User: Which surface of this bacterial peroxidase-related enzyme does my 67-residue minibinder cover?

Target: MSFFSRLPGDAGVRHAMALNKPAGRALVQLHTAVMRQPSQLSAGERELIAAYVSGLNACRYCHGVHSVTAETFGVDPALLTRMIDDLERSGLGDKWLSLMAYVRKLTLSSSRLVAADAQAVLAAGWDEQALHDAIAVVCLFNFMNRFADGHGIKGESSVFVARGKALMEGGYDPLLETLAD

Starting binder: DEDENYEASPRALRFMGALFYGALAESSGGADDEEQFEIFKRAAADNGRSFYSEELLRVIFRQVKEQ

The two are predicted to dock like this:
């Protein structure tokens, strides 16, 4: 149940976005730009990052929705579970492990990032644009984790399945229609 | 060896299997097991699945073929 009497009992983030529609529309447009614009990171890979960040932050709603979204892009949920439990022993290849270690540190300890952290990602074979694209996903989902949790939005498995399929099939832009006016 | 305990989800096996058998059908016939694994690995990378280690891909590949 959300913290807001104005929100339905089964509220998702789209309902909280509607409380300030101009801000909600800008946020949806940012999701499309970050999560679906062409990138070295596929849409499924960016959804894996979103689900991982959300798992680290224990955001039930965002972790639930984006785990299903990543799964519908064909990312194995078993991998995500192992990443949350023990990133270094999850089964990620070394290149992706370097990126996800940066994702973790940016999520949990952003003020402790140093140049050597970024250099380790580049040394593993990522270029600066790819690192930027990952940073943008991390920042967006740290925002969204707090946005959902701050409104008391939790969700249930059926909502996660429905939203995850919709996000895989049509991306984020369909939400703009719900935020018109 | 911890990868040997990995149990790919049914949906992941269907997805990775579709990538593999689609790519195999486009290759010349007669690929041995290692050549088939290379086809699997390339199909995974071409479809945004380069995040698995090679060791984990081999575990998943065996599970795909055992279906």

Reply: It covers the target's helices and loops from Glu71 to Arg82, the loop from Arg89 to Gly93, and nearby Glu45, Leu48 and Trp96. All structures and binding outcomes here are computed predictions, not measurements.

User: Binder loop residue Ser50 only grazes target Glu45 and Trp96. What happens to binding with Ser50Gly?

Reply: Predicted binding stays put. Glycine still brushes target Trp96, suggesting that the serine side chain adds little here. The starting design remains the incumbent.

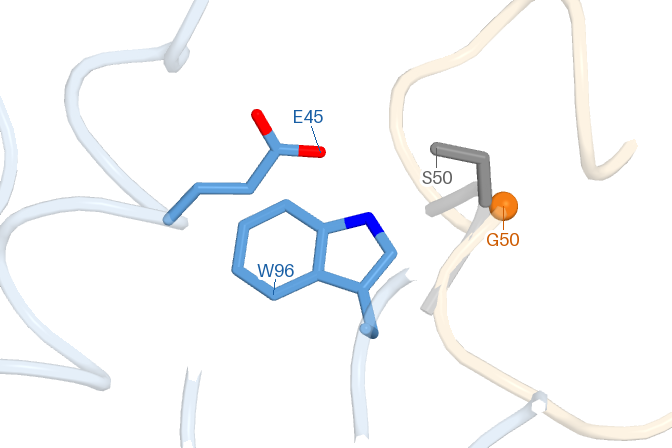
Ser50Gly beside target Glu45 and Trp96, with the old side chain gray, the new one orange and target residues blue. Only one of the repeated predictions is pictured each time, with dashes for its possible hydrogen bonds; some don't hold up in repeat predictions, and the text doesn't count them.

User: Binder Tyr6 hydrogen-bonds to target Asp76 and the Leu79 backbone, Ala12 rests on target Asp76, and Arg49 bonds to the target backbone at Phe73 and Gly74. Does Tyr6His+Ala12Tyr+Arg49Asn stick better?

Reply: No, predicted binding is far worse, so the incumbent stays. No reliable pose emerges. Lost hydrogen bonds or crowding at binder position 12 could contribute, but no single swap can be blamed.

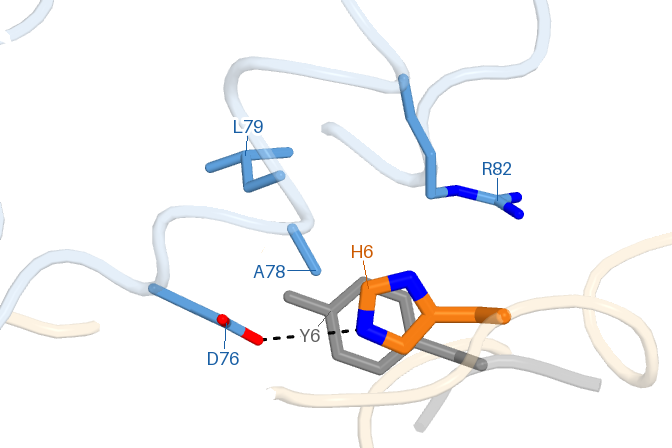
Tyr6His beside target Asp76, Ala78, Leu79 and Arg82.

User: Would Phe15Ile+Ile39Val+Arg49Leu be a stronger or weaker candidate? Binder Phe15, in the first helix, and Arg49 both contact target Gly74, while Ile39, in the second, has no steady contact.

Reply: Far stronger, the predictions suggest, and it becomes the incumbent. Ile15 lies against target Thr72 and Gly74, Leu49 against Gly74, and Val39 remains unengaged. Binder Gly48, Ser50 and Tyr52 gain hydrogen bonds to target Ser42, Glu45 and Asp76, respectively. The binder loop may settle better, though the swaps share the credit.

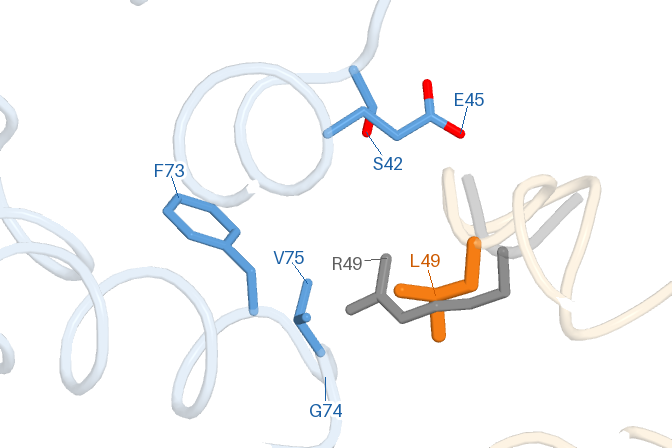
Arg49Leu beside target Ser42, Glu45, Phe73, Gly74 and Val75.

User: Binder Ala8 skims target Asp76, Leu49 meets Gly74, and Ser53 hydrogen-bonds to the Gly91 backbone. Is Ala8Arg+Leu49His+Ser53Leu harmful or helpful?

Reply: Very harmful in the predictions, and it is dropped. Its placement is uncertain, though losing the binder's Ser53 hydroxyl is one plausible cost.

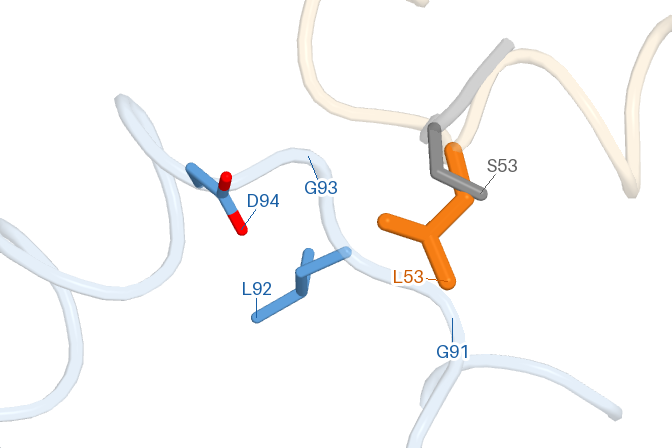
Ser53Leu, laid onto the earlier pose, beside target Gly91, Leu92, Gly93 and Asp94.

User: What does Ala12Gly do? That alanine sits in the binder's first helix, against target Asp76.

Reply: Predicted binding falls sharply, so alanine stays. Gly12 makes no lasting contact, and binder Tyr52 also stops packing against target Asp76. The methyl group probably fills a small space and steadies the helix.

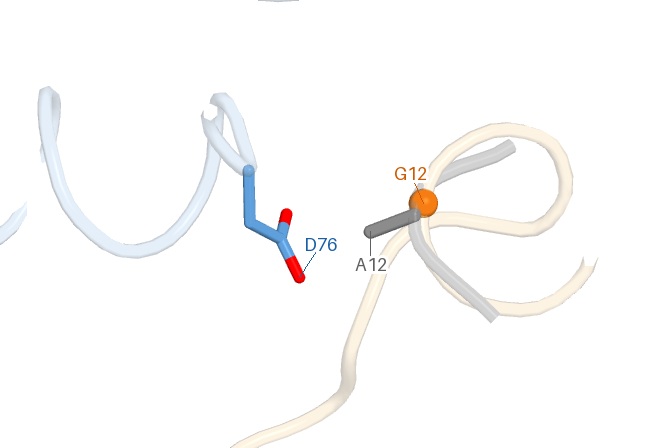
Ala12Gly beside target Asp76.

User: Binder loop residue Glu7 hardly reaches target Ala78. Does Glu7Asn improve binding?

Reply: No, computed binding stays roughly where it was, and the incumbent holds. Asparagine is equally peripheral, which likely explains the indifference.

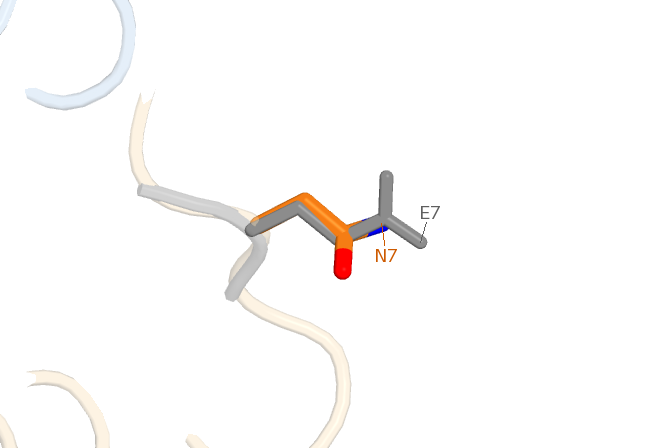
Glu7Asn, with no target residue close enough to draw.

User: Binder loop residue Phe51 nestles among target Glu45, Leu48, Val75, Leu79, Leu92 and Trp96, with a backbone bond to Gly93. Is Phe51His stronger or weaker?

Reply: Weaker, by prediction, so it is set aside. Histidine keeps the backbone bond and hydrogen-bonds to target Glu45, but loses Val75 and Leu79. A polar ring probably suits this largely greasy pocket less well.

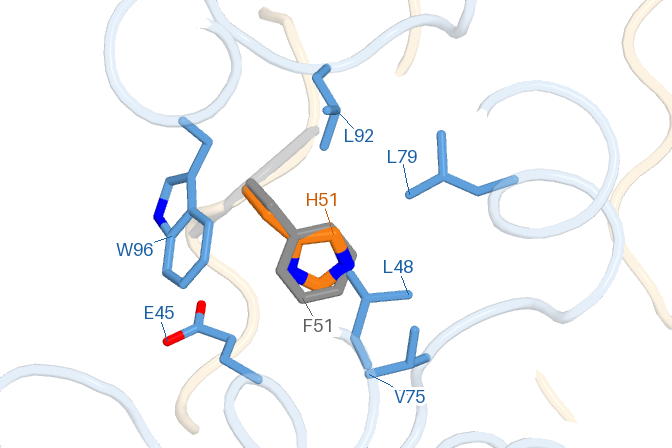
Phe51His among target Glu45, Leu48, Val75, Leu79, Leu92 and Trp96.

User: Does Leu49Asn help or harm, given that the leucine leans on target Gly74?

Reply: It harms predicted binding, and leucine stays. Asparagine only skims target Glu45, Phe73, Gly74 and Val75, suggesting that nonpolar packing serves better here than a short amide.

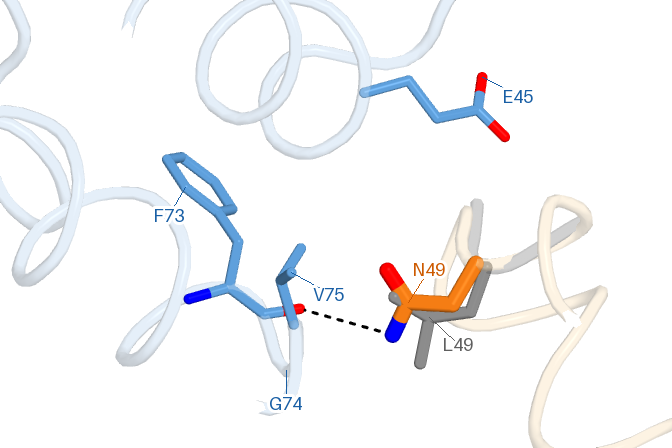
Leu49Asn beside target Glu45, Phe73, Gly74 and Val75.

User: Binder Ser9 hydrogen-bonds to target Asp76 and touches Pro77, while binder Arg11 and Leu56 meet target Glu71 and Gly91. What happens with Ser9His+Arg11Lys+Leu56Pro?

Reply: Expected binding drops steeply, and the incumbent stands. Lys11 forms a salt bridge with target Glu71, but His9 lacks serine's side-chain bond, and binder Tyr6 and Ser50 lose contacts. Proline still touches target Gly91 but may strain the binder's third helix. These effects cannot be separated.

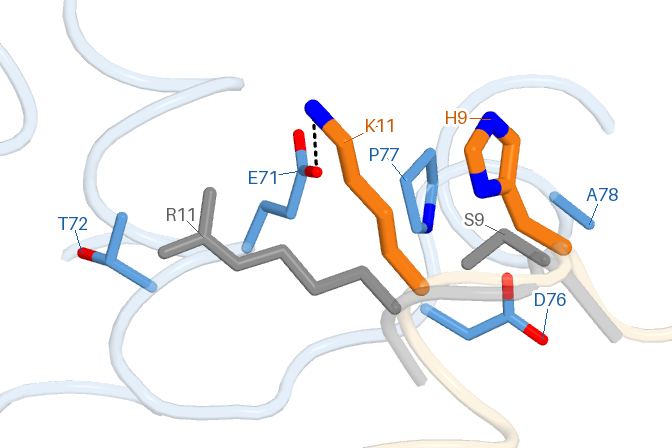
Ser9His+Arg11Lys beside target Glu71, Thr72, Asp76, Pro77 and Ala78.

User: Binder loop residue Asn5 has no steady target contact. Does Asn5Asp make it stick better?

Reply: No, predicted binding is about the same, so asparagine stays. Aspartate finds no partner either, presumably leaving its charge with little to do.

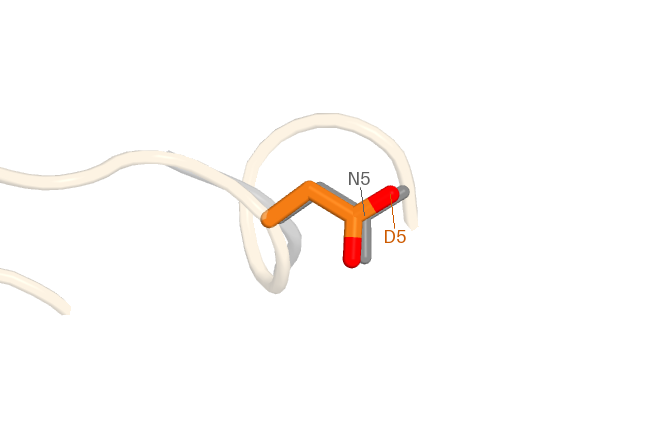
Asn5Asp, with no target residue close enough to draw.

User: Binder Ser9 bonds to target Asp76, the Ser50 backbone bonds to target Glu45, and Phe51 fills the pocket. Would Ser9Tyr+Ser50Met+Phe51Tyr be stronger or weaker?

Reply: Much weaker, as modelled, and it is discarded. Without a dependable pose, contacts cannot explain why. Larger side chains or a buried hydroxyl might interfere.

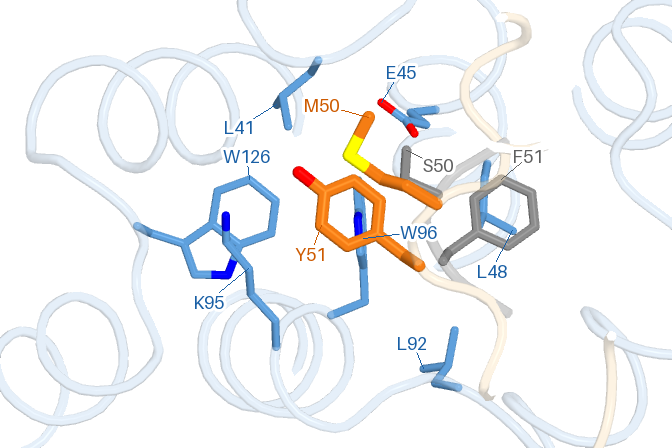
Ser50Met+Phe51Tyr, laid onto the earlier pose, near target Glu45, Leu48, Leu92 and Trp96.

User: Is Ser9Asp+Ile15Val+Leu56Asn harmful or helpful? The old residues contact target Asp76 and Pro77, Thr72 and Gly74, and Gly91, respectively.

Reply: Markedly harmful to predicted binding, so nothing carries forward. Asp9 loses the side-chain bond to target Asp76, Val15 no longer reaches target Thr72, and Asn56 keeps its contact. Charge repulsion and thinner packing may outweigh a new salt bridge from binder Arg11 to target Glu71.

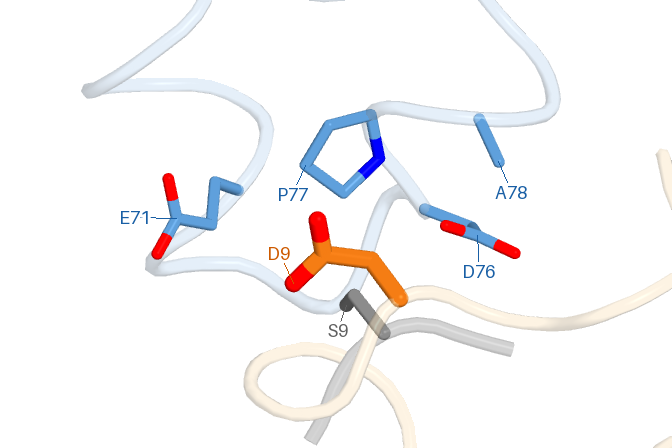
Ser9Asp beside target Glu71, Asp76, Pro77 and Ala78.

User: Binder loop residue Glu2 forms a salt bridge with target Arg89. What follows from Glu2Asp?

Reply: Computed binding holds level, and glutamate stays. The shorter acid keeps the bridge, so either length seems adequate.

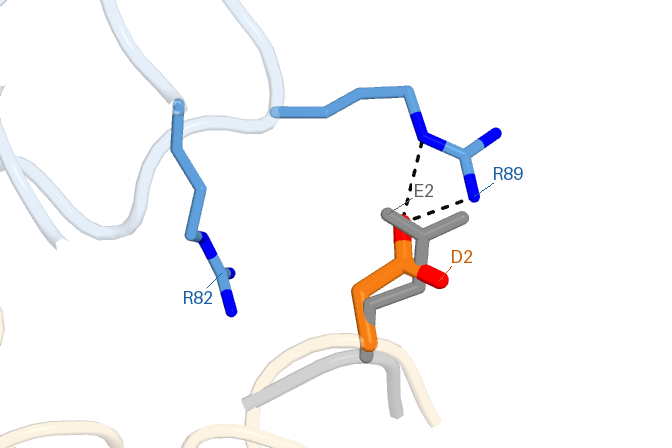
Glu2Asp beside target Arg82 and Arg89.

User: Does Phe51Val improve binding where the ring occupies the pocket by target Leu48 and Trp96?

Reply: No, predicted binding barely moves, and the incumbent remains. Valine loses target Val75 and Leu92 but keeps the other contacts, while binder Leu49 picks up Val75. An aromatic ring appears unnecessary.

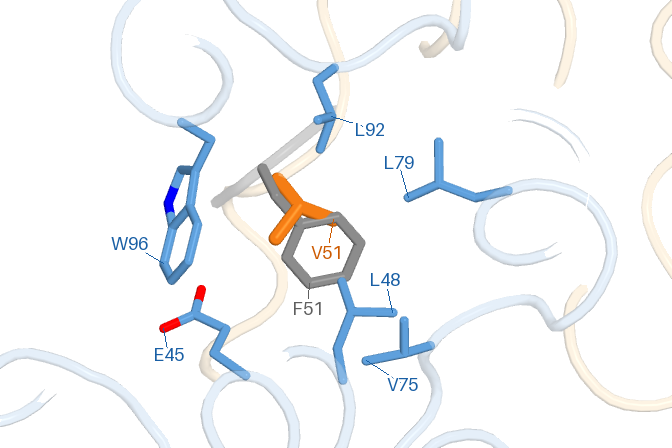
Phe51Val among target Glu45, Leu48, Val75, Leu79, Leu92 and Trp96.

User: Binder Glu7 grazes target Ala78, Arg11 lies against target Glu71, and Phe51 occupies the pocket. Is Glu7Lys+Arg11Lys+Phe51Met a stronger or weaker candidate?

Reply: Stronger, by prediction, making it the incumbent. Both lysines keep their predecessors' contacts. Met51 meets target Glu45, Leu48, Leu92 and Trp96 and retains the Gly93 bond. Binder Leu49 gains target Val75, and binder Ser50 adds a side-chain bond to Glu45. Flexible methionine may help the loop fit, but its contribution is not isolated.

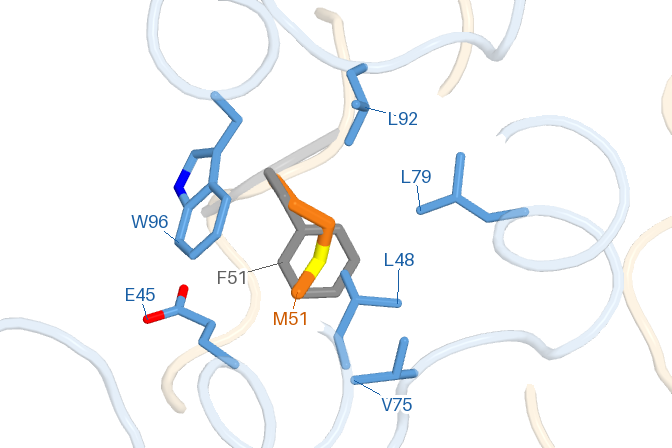
Phe51Met among target Glu45, Leu48, Val75, Leu79, Leu92 and Trp96.

User: Binder loop residue Asp3 makes a salt bridge with target Arg82. Is Asp3Phe harmful or helpful?

Reply: Helpful, the predictions indicate, and this candidate takes over. The ring lies against target Arg82, Ser90 and Gly91. Binder Glu2, Ser9 and Tyr52 gain hydrogen bonds to target Arg82, Glu71 and Gly74, respectively. Ser9 loses its side-chain bond to target Asp76, and binder Tyr6 its packing against Leu79. Broader packing plausibly outweighs an exposed charge pair.

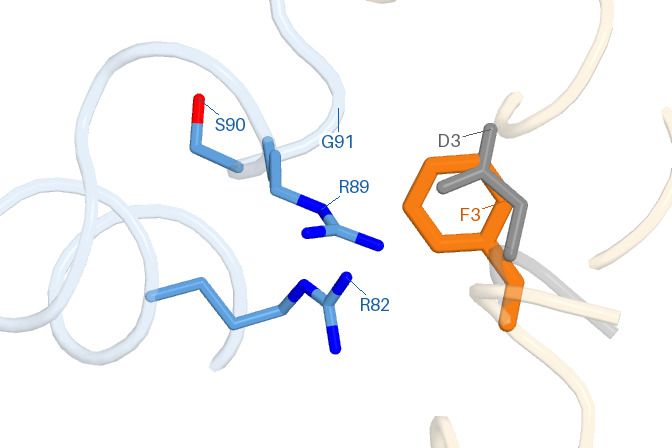
Asp3Phe beside target Arg82, Arg89, Ser90 and Gly91.

User: What happens with Met51Leu, where methionine contacts target Glu45, Leu48, Leu92 and Trp96?

Reply: Predicted binding is essentially unchanged, so methionine stays. Leucine reproduces those contacts and the backbone bond, consistent with a pocket that accepts several nonpolar shapes.

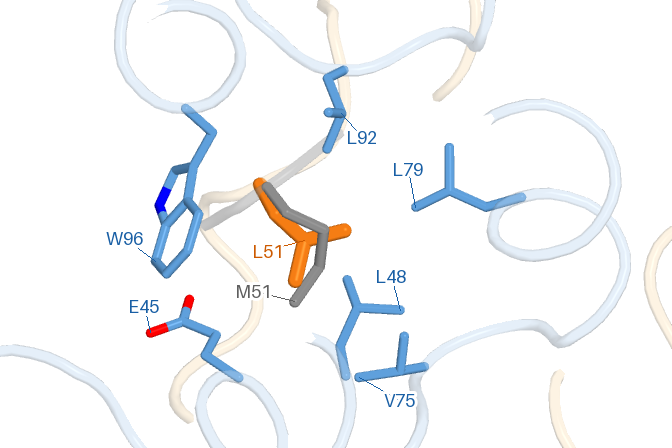
Met51Leu among target Glu45, Leu48, Val75, Leu79, Leu92 and Trp96.

User: Which design comes out best overall?

Reply: The one carrying Asp3Phe+Glu7Lys+Arg11Lys+Phe15Ile+Ile39Val+Arg49Leu+Phe51Met. Its predicted binding is far better than the start's, and its interface is modelled with confidence.

Final binder: DEFENYKASPKALRIMGALFYGALAESSGGADDEEQFEVFKRAAADNGLSMYSEELLRVIFRQVKEQ

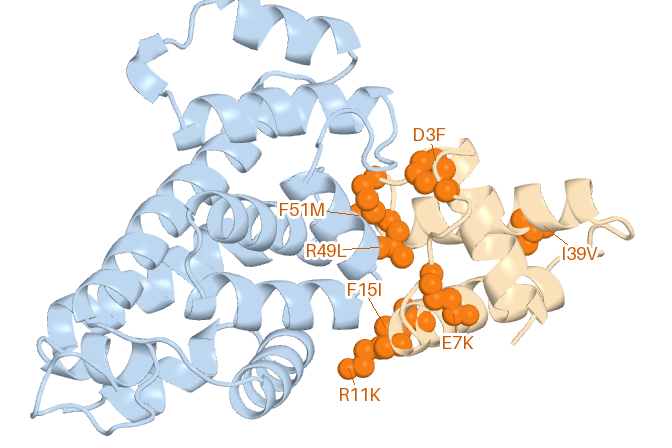
The whole final complex, with the target pale blue, the binder pale orange and side chains that differ from the start as orange spheres.

User: What does this target want from a binder?

Reply: The predictions favor nonpolar packing framed by hydrogen bonds. On the binder, that means phenylalanine at 3 against target Arg82, Ser90 and Gly91, alanine at 12 against Asp76, and leucine at 49 over Gly74 and Val75. Binder position 51 suits a hydrophobic residue beside target Leu48 and Trp96: valine matches phenylalanine, and leucine matches methionine.

The favored design also uses binder Tyr6, Ser9 and Ser53 for hydrogen bonds and Ile15 and Leu56 for packing, though these positions change only in combinations. Binder Tyr52 supplies both but is never varied. Either acid serves at binder position 2, and the single swaps at 5 and 7 matter little.

The predictions argue against glycine at binder position 12, asparagine at 49 and histidine at 51. More tentatively, they discourage combinations that replace the binder's Tyr6, Ser9 or Ser53.